# Shaping a Minibinder Interface on a TPM Domain-Containing Protein

The target is a TPM domain-containing protein from Lewinellaceae, and the sequence used here may represent just one domain of it.

Target sequence: MKLLSSSNYRQKILCLLCFCAVALTTIRAQSEADHIRVLGEHFQGATEVHVENGRIDILTKTHAIEVEWASKWKNSIGQALWYAQQKNVKAGIILLLKERKDLEHFYKLTSTLSYAGLSDLVTVMVYPDQFPGLTVGPPPIAPNDDHTLTHWLNLSSNKRHNASCEQNFGRTKNGRYCRADEGVACGRCGG

The binder is a helical miniprotein of 64 residues.

Starting binder sequence: DDDDLTPEEREEDREDAELLLKMLRKAGAKAGKEYPTVEEMRKAVARAKRNGMSMADLYNKLFK

This is the structural model for those sequences.
């Protein structure tokens, strides 16, 4: 009896700290994975394609595309070439701008490719600069304090997916966590 | 038209112009040509935006 109040206080503090930590991480800028998802849909490419020593971010019929933060532009060169040669396609790089000044890394990348004689083999693009109207939203907020939000609603299709739906749960564009009774159950996963 | 820009729009274009000029100078572009002034580049930026051209595309056009 005497410890119930102290135990509840410590658990309430711990739960509040966990909620704040999760909320902080879900409010952060869009992840690289969020960009890969949206850009992959834009190019109608396969995403996260397993290959030797890595995964191709976006694979189309003509290109293996690496998506990379502009400040890490050096990392993109080796990865793009390694993935493209494995699929016998051209390499692509999409630089992601976190802020406007990151555009200056574009000159560093294009100058390096030109020096290496690779400008015709590697296509370079800049997001959002060269993708007008293509929006990548913030990551969904994880609902750690609401146990009824167990499903995922694709807002574009109104389809509800359960957690076993590897292709759609937490991954569809314009989606949110939802209750089990929202939307229309997906016919493949059962909602 | 350039005269229709708000002060905020002009400042945004000036910041982009300074960025592009820095990139061009660092890349060593245009042997034998003069670089535009900041104001000349700002006007080029304003025209590019009106025509739907990205700053990466404008850079590529000026670099070659």
């Amino acid at each position: 009896m005497k410890l119930l109040s102290s135990s509840n206080y410590r658990q309430k503090i711990l739960c509040l700290l966990c909620f704040c930590a999760v909320a902080l991480t879900t409010i952060r800028a869009q992840s690289e994975a969020d960009h890969i998802r949206v850009l992959g849909e834009h190019f109608q490419g396969a995403t996260e394609v397993h290959v030797e020593n890595g995964r191709i971010d976006i694979l189309t019929k003509t290109h293996a595309i690496e998506v990379e933060w502009a400040s890490k532009w050096k990392n993109s060169i080796g990865q793009a070439l390694w993935y493209a040669q494995q699929k016998n396609v051209k390499a692509g790089i999409i630089l992601l701008l976190k802020e406007r000044k990151d555009l200056e890394h574009f000159y560093k990348l294009t100058s390096t490719l030109s020096y290496a004689g690779l400008s015709d083999l590697v296509t370079v693009m800049v997001y959002p600069d060269q993708f007008p109207g293509l929006t990548v939203g913030p990551p969904p907020i994880a609902p750690n304090d609401d146990h009824t939000l167990t499903h995922w609603l694709n807002l574009s299709s109104n389809k509800r997916h359960n957690a076993s739906c590897e292709q759609n749960f937490g991954r569809t564009k314009n989606g949110r966590y939802c209750r089990a009774d929202e939307g229309v159950a997906c016919g493949r996963c059962g909602g | 038209d350039d005269d229709d820009l708000t002060p905020e729009e002009r400042e945004e274009d000036r910041e982009d112009a300074e960025l592009l000029l820095k990139m061009l100078r660092k890349a060593g572009a245009k042997a034998g040509k003069e670089y535009p002034t900041v104001e000349e580049m700002r006007k080029a930026v304003a025209r590019a935006k009106r025509n739907g051209m990205s700053m990466a595309d404008l850079y590529n056009k000026l670099f070659k």

The site centers on a helical surface of the target, where Leu103, Phe106 and Tyr107 lie among charged and polar residues such as Arg100 and Glu104. Beside it are Val126, on a strand, and Asp129 and Gln130, in a loop. Every residue named here with a number of 100 or above belongs to the target, and the rest belong to the binder.

All structures and effects described are computed predictions, plausible but not verified by experiment. Each variant is built on, and compared with, the best design so far, called the baseline.

## Helix 4 and its neighboring loop

For this binder, p.Ser54Leu is predicted to hinder binding. Ser54, in the loop before helix 4, rests against the target's Asp129. Leucine reaches Gln130 as well, but the binder shifts, Met23 leaves Leu103 and Phe106, and Lys26 leaves Tyr107. New contacts form elsewhere, yet a bulky nonpolar group seems poorly suited to this polar loop.

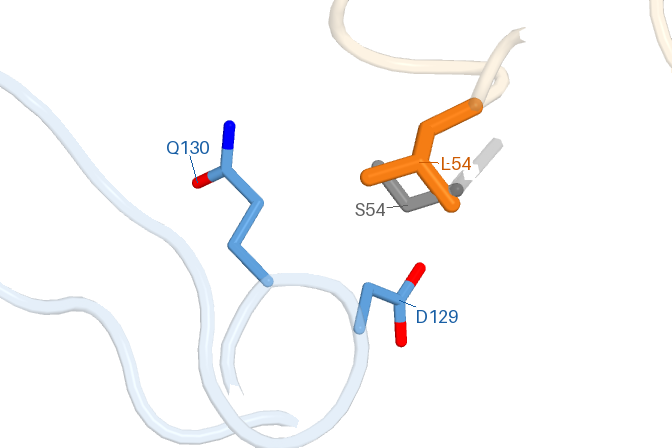
The p.Ser54Leu substitution beside target Asp129 and Gln130, with the old side chain gray, the new one orange and target residues blue. Here and below, any dashes link polar atoms that lie close in one sampled model; the text follows the consensus of the predictions, so the two can differ.

Here p.Asn60Glu is examined, and predicted binding is essentially unaffected. Both side chains lie against the target's Phe106 from helix 4. The added charge finds no partner, which may explain why it offers no advantage.

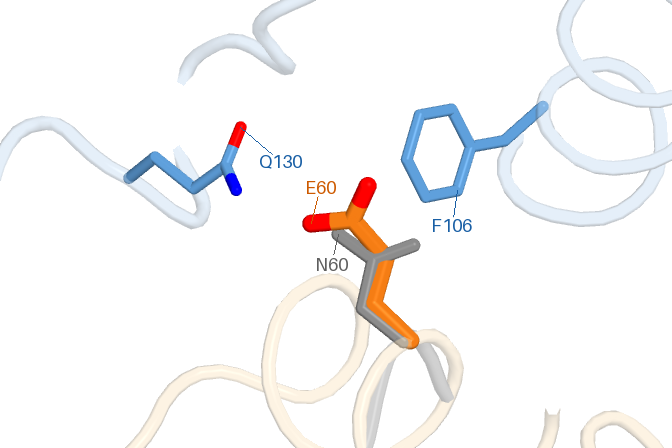
The p.Asn60Glu substitution near target Phe106 and Gln130, with the old binder laid onto the new pose.

For p.Tyr59Trp, the computed verdict is favorable. Tryptophan keeps tyrosine's contacts with the target's Phe106 and Tyr107 and adds a hydrogen bond to Thr110. Its indole offers both a broad aromatic face and an NH donor, a likely match for aromatic residues bordered by a hydroxyl. On helix 1, Leu19 and Leu20 now meet Tyr107, while Met23 trades Leu103, Glu104 and Phe106 for Lys108. This variant becomes the baseline.

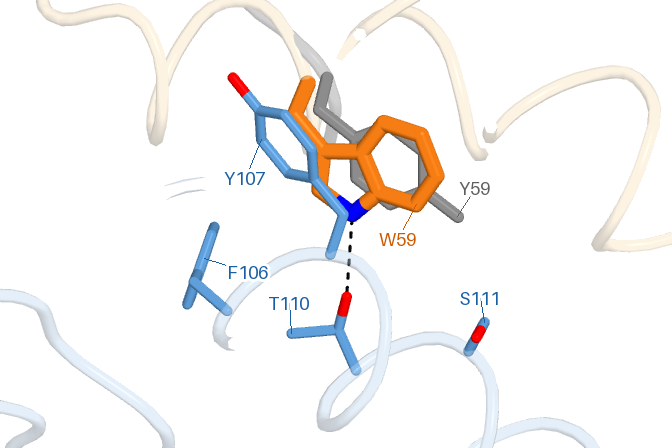
The p.Tyr59Trp substitution among target Phe106, Tyr107, Thr110 and Ser111, with the old binder laid onto the new pose.

## Helix 1 over Glu104 and Tyr107

The substitution p.Leu19Pro is predicted to hinder binding severely. Leu19 sits within helix 1, against the target's Glu104 and Tyr107, whereas the proline variant cannot be placed on the target with confidence. Proline lacks the backbone NH that a helix needs, so it probably distorts helix 1 as well as removing leucine's contacts.

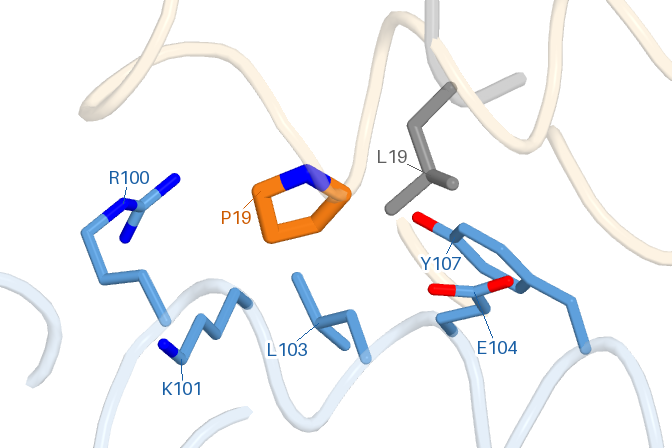
The p.Leu19Pro variant laid onto the earlier design's pose, near target Arg100, Lys101, Leu103, Glu104 and Tyr107.

Next, p.Met23His and p.Ala44Leu are examined together, and modelled binding is enhanced. Histidine retains methionine's contacts with the target's Tyr107 and Lys108 and also hydrogen-bonds to Glu104. A polar ring plausibly suits this mixed aromatic and charged surface. Position 44, on helix 3, has no lasting target contact either way. His23 offers the more visible explanation, but the two effects are not separated, and both substitutions enter the baseline.

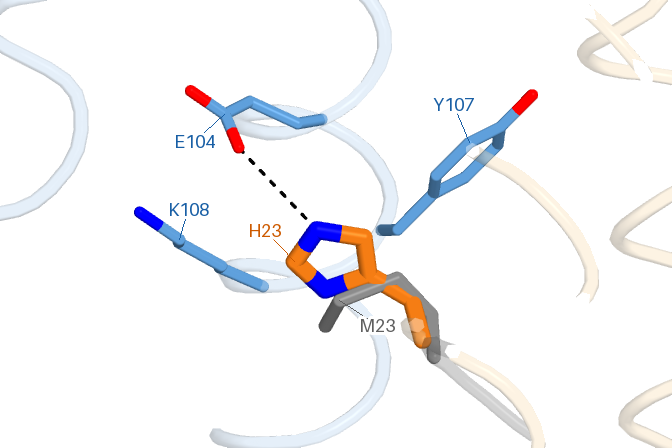
The p.Met23His substitution beside target Glu104, Tyr107 and Lys108.

## Across helices 1 and 4

For the combination of p.Lys22His, p.Ser54Asn, p.Met55Lys and p.Ala56Ile, the prediction is strongly unfavorable. Lys55 keeps methionine's contact with Leu103 but brings a positive charge near the target's Arg100. Ile56 adds bulk where alanine already meets Phe106, Val126 and Gln130. Asn54 gains a hydrogen bond to the Asp129 backbone, but His22 gives up a marginal contact with Glu104, and the His23–Glu104 and Asp57–Gln130 hydrogen bonds vanish. Repulsion and crowding may both contribute.

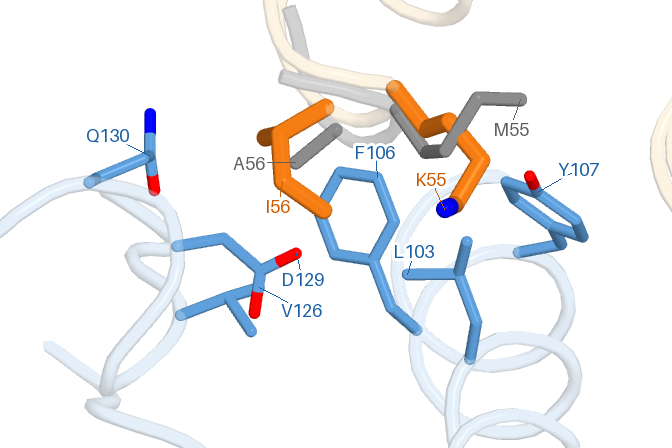
The p.Ala56Ile and p.Met55Lys substitutions with target Leu103, Phe106, Tyr107, Val126, Asp129 and Gln130.

Together, p.Leu19Glu, p.Ser54Asn, p.Asn60Leu and p.Phe63Arg are expected to hinder binding. Glu19 loses leucine's contact with Lys101 and places a negative charge beside the target's Glu104, whose hydrogen bond with His23 disappears. Asn54 bonds to the Asp129 backbone, Leu60 lies more fully on Phe106, and Arg63 bonds to Ser114. The charge conflict may outweigh these gains.

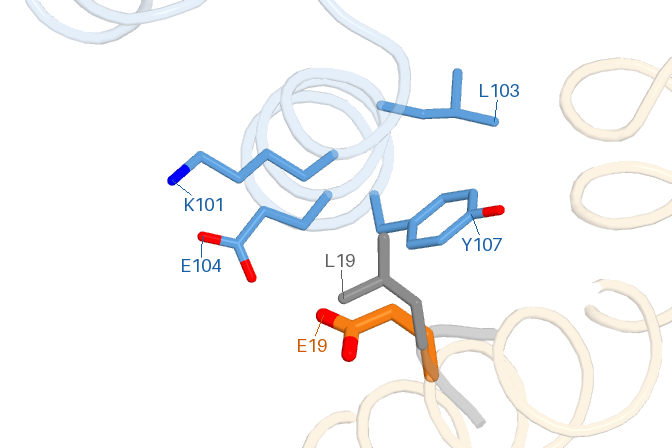
The p.Leu19Glu substitution near target Lys101, Leu103, Glu104 and Tyr107.

When p.Leu19Phe, p.Ala27Ile, p.Asp57Glu and p.Phe63Trp are examined together, predicted binding is greatly diminished. Phe19 additionally reaches the target's Leu103, Ile27 settles against Ser111, and Trp63 exchanges Ser111 for Thr110. However, the longer Glu57 only grazes Gln130, and His23 no longer bonds to Glu104. Extra bulk appears to be a poor exchange for well-placed hydrogen bonds.

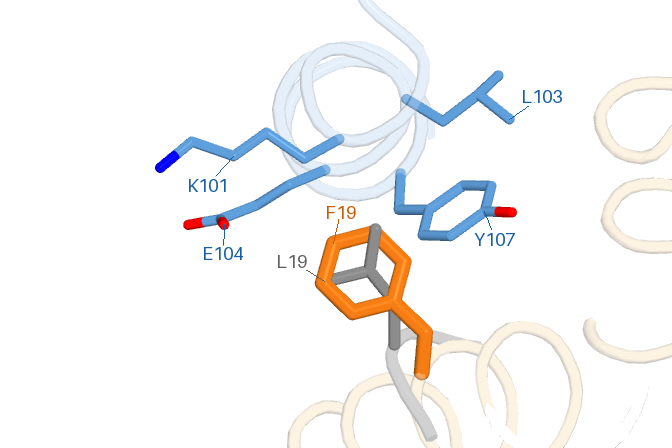
The p.Leu19Phe substitution near target Lys101, Leu103, Glu104 and Tyr107.

## The two ends of helix 4

For p.Phe63Leu, the computed call is neutral. Phenylalanine touches the target's Ser111 and Ser114, while leucine touches Thr110 and Ser111. These small residues apparently do not require an aromatic partner. The baseline keeps Phe63.

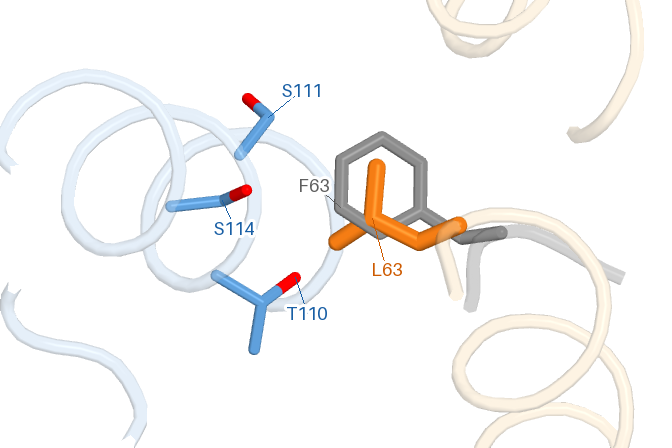
The p.Phe63Leu substitution beside target Thr110, Ser111 and Ser114.

Likewise, p.Met55Leu is predicted to be binding-neutral. Both residues contact the target's Leu103, suggesting that either nonpolar side chain covers it adequately. Met55 stays.

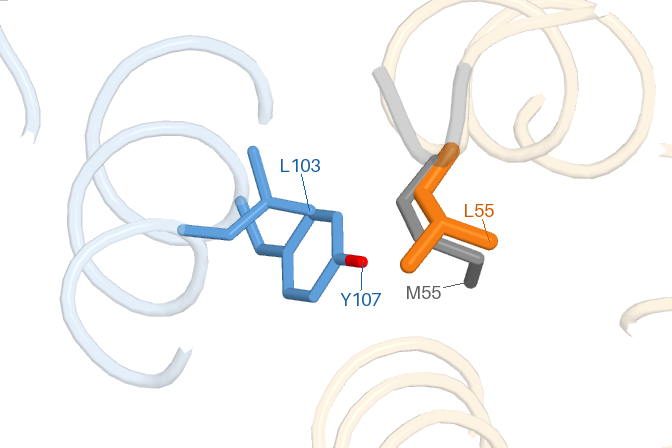
The p.Met55Leu substitution near target Leu103 and Tyr107, with the old binder laid onto the new pose.

## The acidic stretch of helix 1 and positions 60 and 63

Here p.Glu12Lys, p.Glu15Arg, p.Asp16Ile and p.Leu19Asp are combined, and modelled binding falls sharply. In the baseline, Glu12, Glu15 and Asp16 form salt bridges with the target's Arg100, and none of their replacements holds a target contact. Asp19 also sets a like charge near Glu104, while His23 loses Glu104 and Lys108. The charge pattern of helix 1 seems no longer to complement the target.

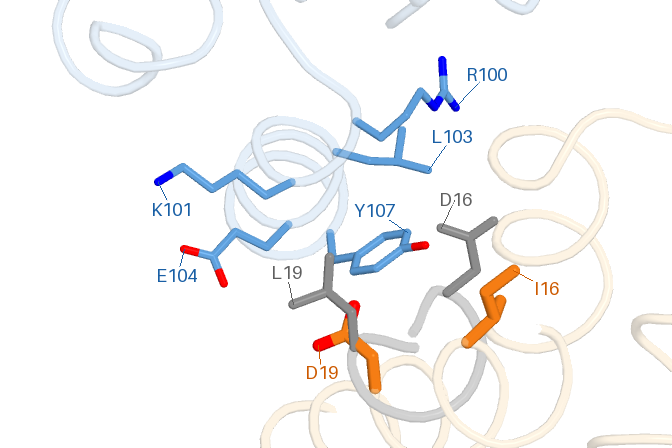
The p.Leu19Asp and p.Asp16Ile substitutions with target Arg100, Lys101, Leu103, Glu104 and Tyr107.

For p.Asp13Asn with p.Asn60Met, the prediction is strongly unfavorable. Met60 rests on the target's Phe106, which asparagine only brushed, but the binder shifts and Glu12 and Asp16 lose their salt bridges to Arg100. Position 13 has no stable contact before or after, so the local contacts do not explain the shift.

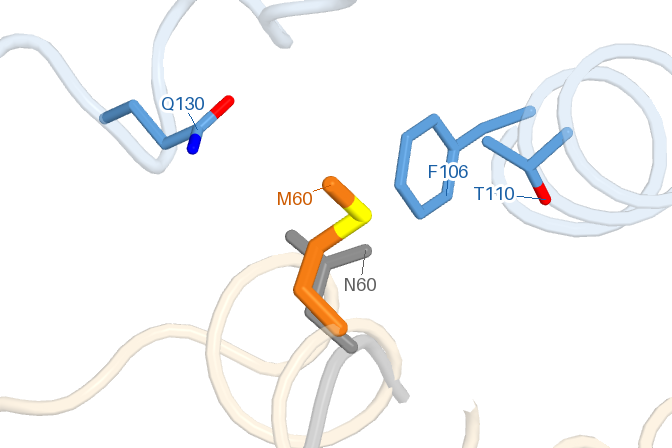
The p.Asn60Met substitution near target Phe106, Thr110 and Gln130.

For this binder, the set of p.Asp3Ala, p.Glu40Ala, p.Asn60Met and p.Phe63Leu is predicted to help binding. Met60 now spans the target's Phe106 and Thr110, and Leu63 lies on Thr110 and Ser111, plausibly extending the nonpolar cover beside Trp59. Lys22 gains a salt bridge to Glu104 as Glu12 loses its bridge to Arg100. Positions 3 and 40 make no persistent target contact. Leu63 was neutral alone and Met60 also appeared in a much poorer variant, so the credit belongs to the combination, which becomes the baseline.

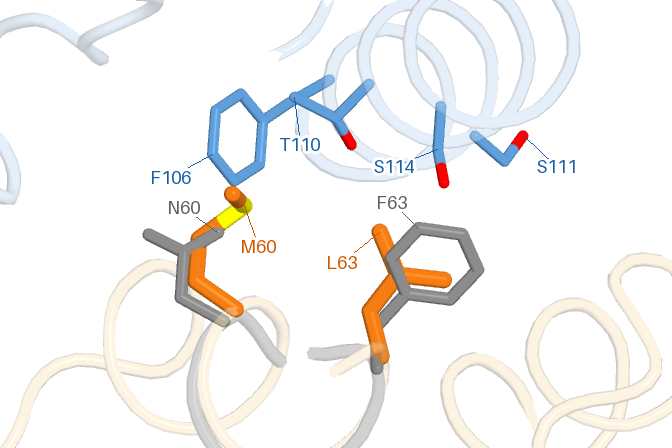
The p.Phe63Leu and p.Asn60Met substitutions with target Phe106, Thr110, Ser111 and Ser114, the old binder laid onto the new pose.

## The surface facing Arg100 and Arg188

The combination of p.Glu8Tyr, p.Glu15Asp, p.Leu20Phe and p.Leu63Met is predicted to hinder binding severely. Tyr8 finds a new contact with the target's Ser157, and Phe20 stays on Tyr107, but Met63 loses Thr110. Asp15 preserves glutamate's charge without its salt bridge to Arg100, probably because it is shorter. Reach may matter here as well as charge.

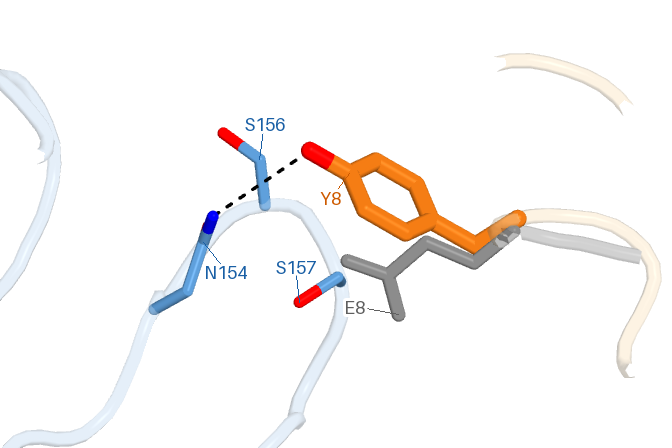
The p.Glu8Tyr substitution near target Asn154, Ser156 and Ser157, with the old binder laid onto the new pose.

With p.Glu8Leu, p.Glu9Ala, p.Asp13Tyr and p.Glu15Arg, expected binding is greatly diminished. In this baseline, Asp13 pairs with the target's Arg188, Glu15 pairs with Arg100, and Glu9 grazes Gly187 and Arg188. None of the new residues keeps a target contact, the binder shifts, and Asp16 also loses Arg100. Removing so much negative charge likely weakens attraction to the arginines.

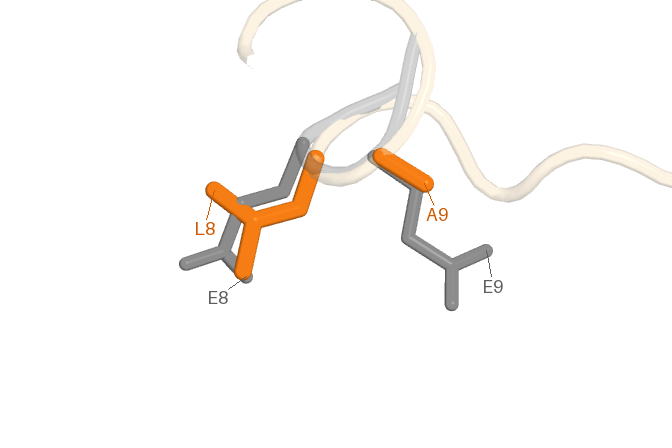
The p.Glu8Leu and p.Glu9Ala substitutions, with the old binder laid onto the new pose and no target residue close enough to draw.

For p.Glu9Lys, p.Asp16Asn, p.Lys49Ile and p.Ala56Phe together, the computed call is strongly unfavorable. Ile49 removes a like-charge encounter with the target's Arg188, and Phe56 reaches Leu103 and Asp129 in addition to alanine's partners. Yet Lys9 and Asn16 make no lasting contact, and the binder moves, losing the salt bridges of positions 13, 15 and 16 and the Ser54–Asp129 contact. The large ring may wedge the surfaces apart while the lost acids weaken their attraction.

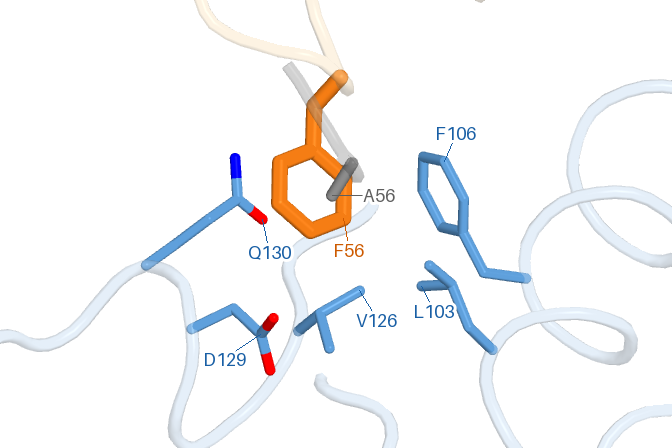
The p.Ala56Phe substitution among target Leu103, Phe106, Val126, Asp129 and Gln130.

The pair p.Asp13Asn and p.Met55Val is predicted to hinder binding. Neutral Asn13 loses the salt bridge to the target's Arg188, and the shorter Val55 only skims Arg100, Leu103 and Tyr107. Glu12 takes over from Glu15 at Arg100, and Lys22 loses its bridge to Glu104. Both lost charge and looser packing are plausible causes.

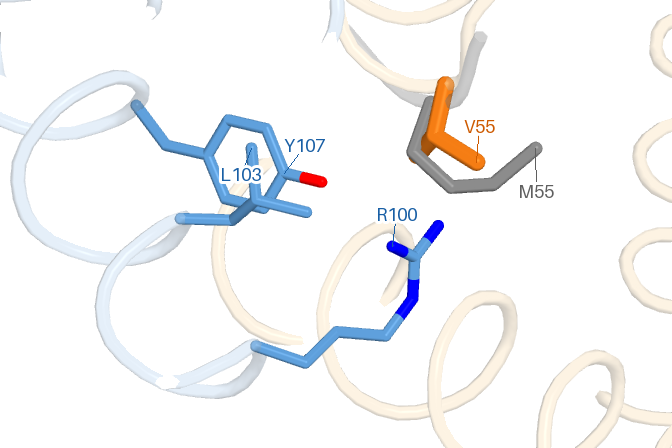
The p.Met55Val substitution near target Arg100, Leu103 and Tyr107.

Here p.Asp13Glu, p.Glu15Met, p.Leu19Phe and p.Asp57Gly are examined, and predicted binding drops steeply. Glu13 fails to hold the target's Arg188 despite its charge, Met15 loses Arg100, and Gly57 cannot make aspartate's hydrogen bond to Gln130. Phe19 again reaches Leu103, but Lys22 and His23 lose their polar bonds to Glu104. A regained Glu12–Arg100 bridge apparently cannot compensate.

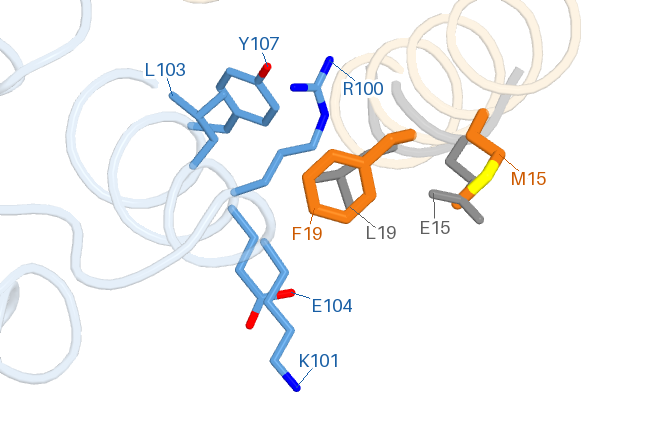
The p.Leu19Phe and p.Glu15Met substitutions with target Arg100, Lys101, Leu103, Glu104 and Tyr107.

## What the target wants from a binder

The best design carries p.Asp3Ala, p.Met23His, p.Glu40Ala, p.Ala44Leu, p.Tyr59Trp, p.Asn60Met and p.Phe63Leu. It is predicted to bind far better than the starting design, with a confidently modelled interface.

Final binder sequence: DDADLTPEEREEDREDAELLLKHLRKAGAKAGKEYPTVEAMRKLVARAKRNGMSMADLWMKLLK

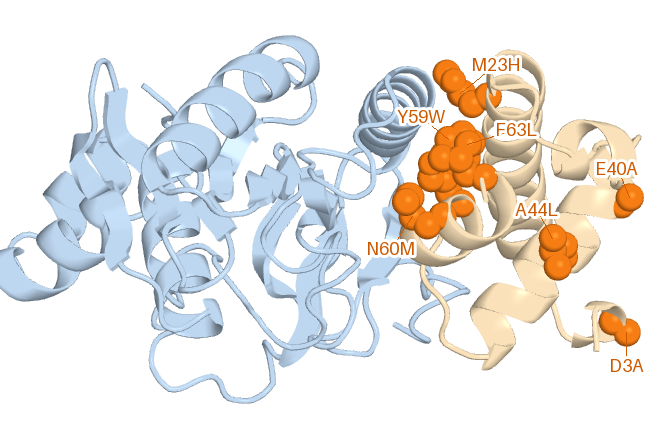
The whole final complex, with the target pale blue, the binder pale orange and side chains that differ from the start shown as orange spheres.

The predictions favor a nonpolar center over the target's Leu103, Phe106 and Tyr107. Tryptophan at binder position 59, which also bonds to Thr110, is the one improvement shown in isolation. Around it, the models favor leucine at 19 and 20, methionine or leucine at 55, and a small alanine at 56. Met60 and Leu63 extend the surface over Thr110 and Ser111, though their benefit appears only in combination.

At the rim, the predictions favor polar partners of matching charge and length: Glu15 and Asp16 for the target's Arg100, Asp13 for Arg188, Lys22 and His23 for Glu104, and Asp57 for Gln130, with a small serine at 54 beside Asp129.

The models argue directly against proline at 19 and leucine at 54. With less certainty, since these changes came in groups, they disfavor an acid or phenylalanine at 19, lysine or valine at 55, bulk at 56, and stripping the acids from positions 13, 15 and 16. Added contact is seldom predicted to pay when it comes at the cost of the surrounding salt bridges and hydrogen bonds.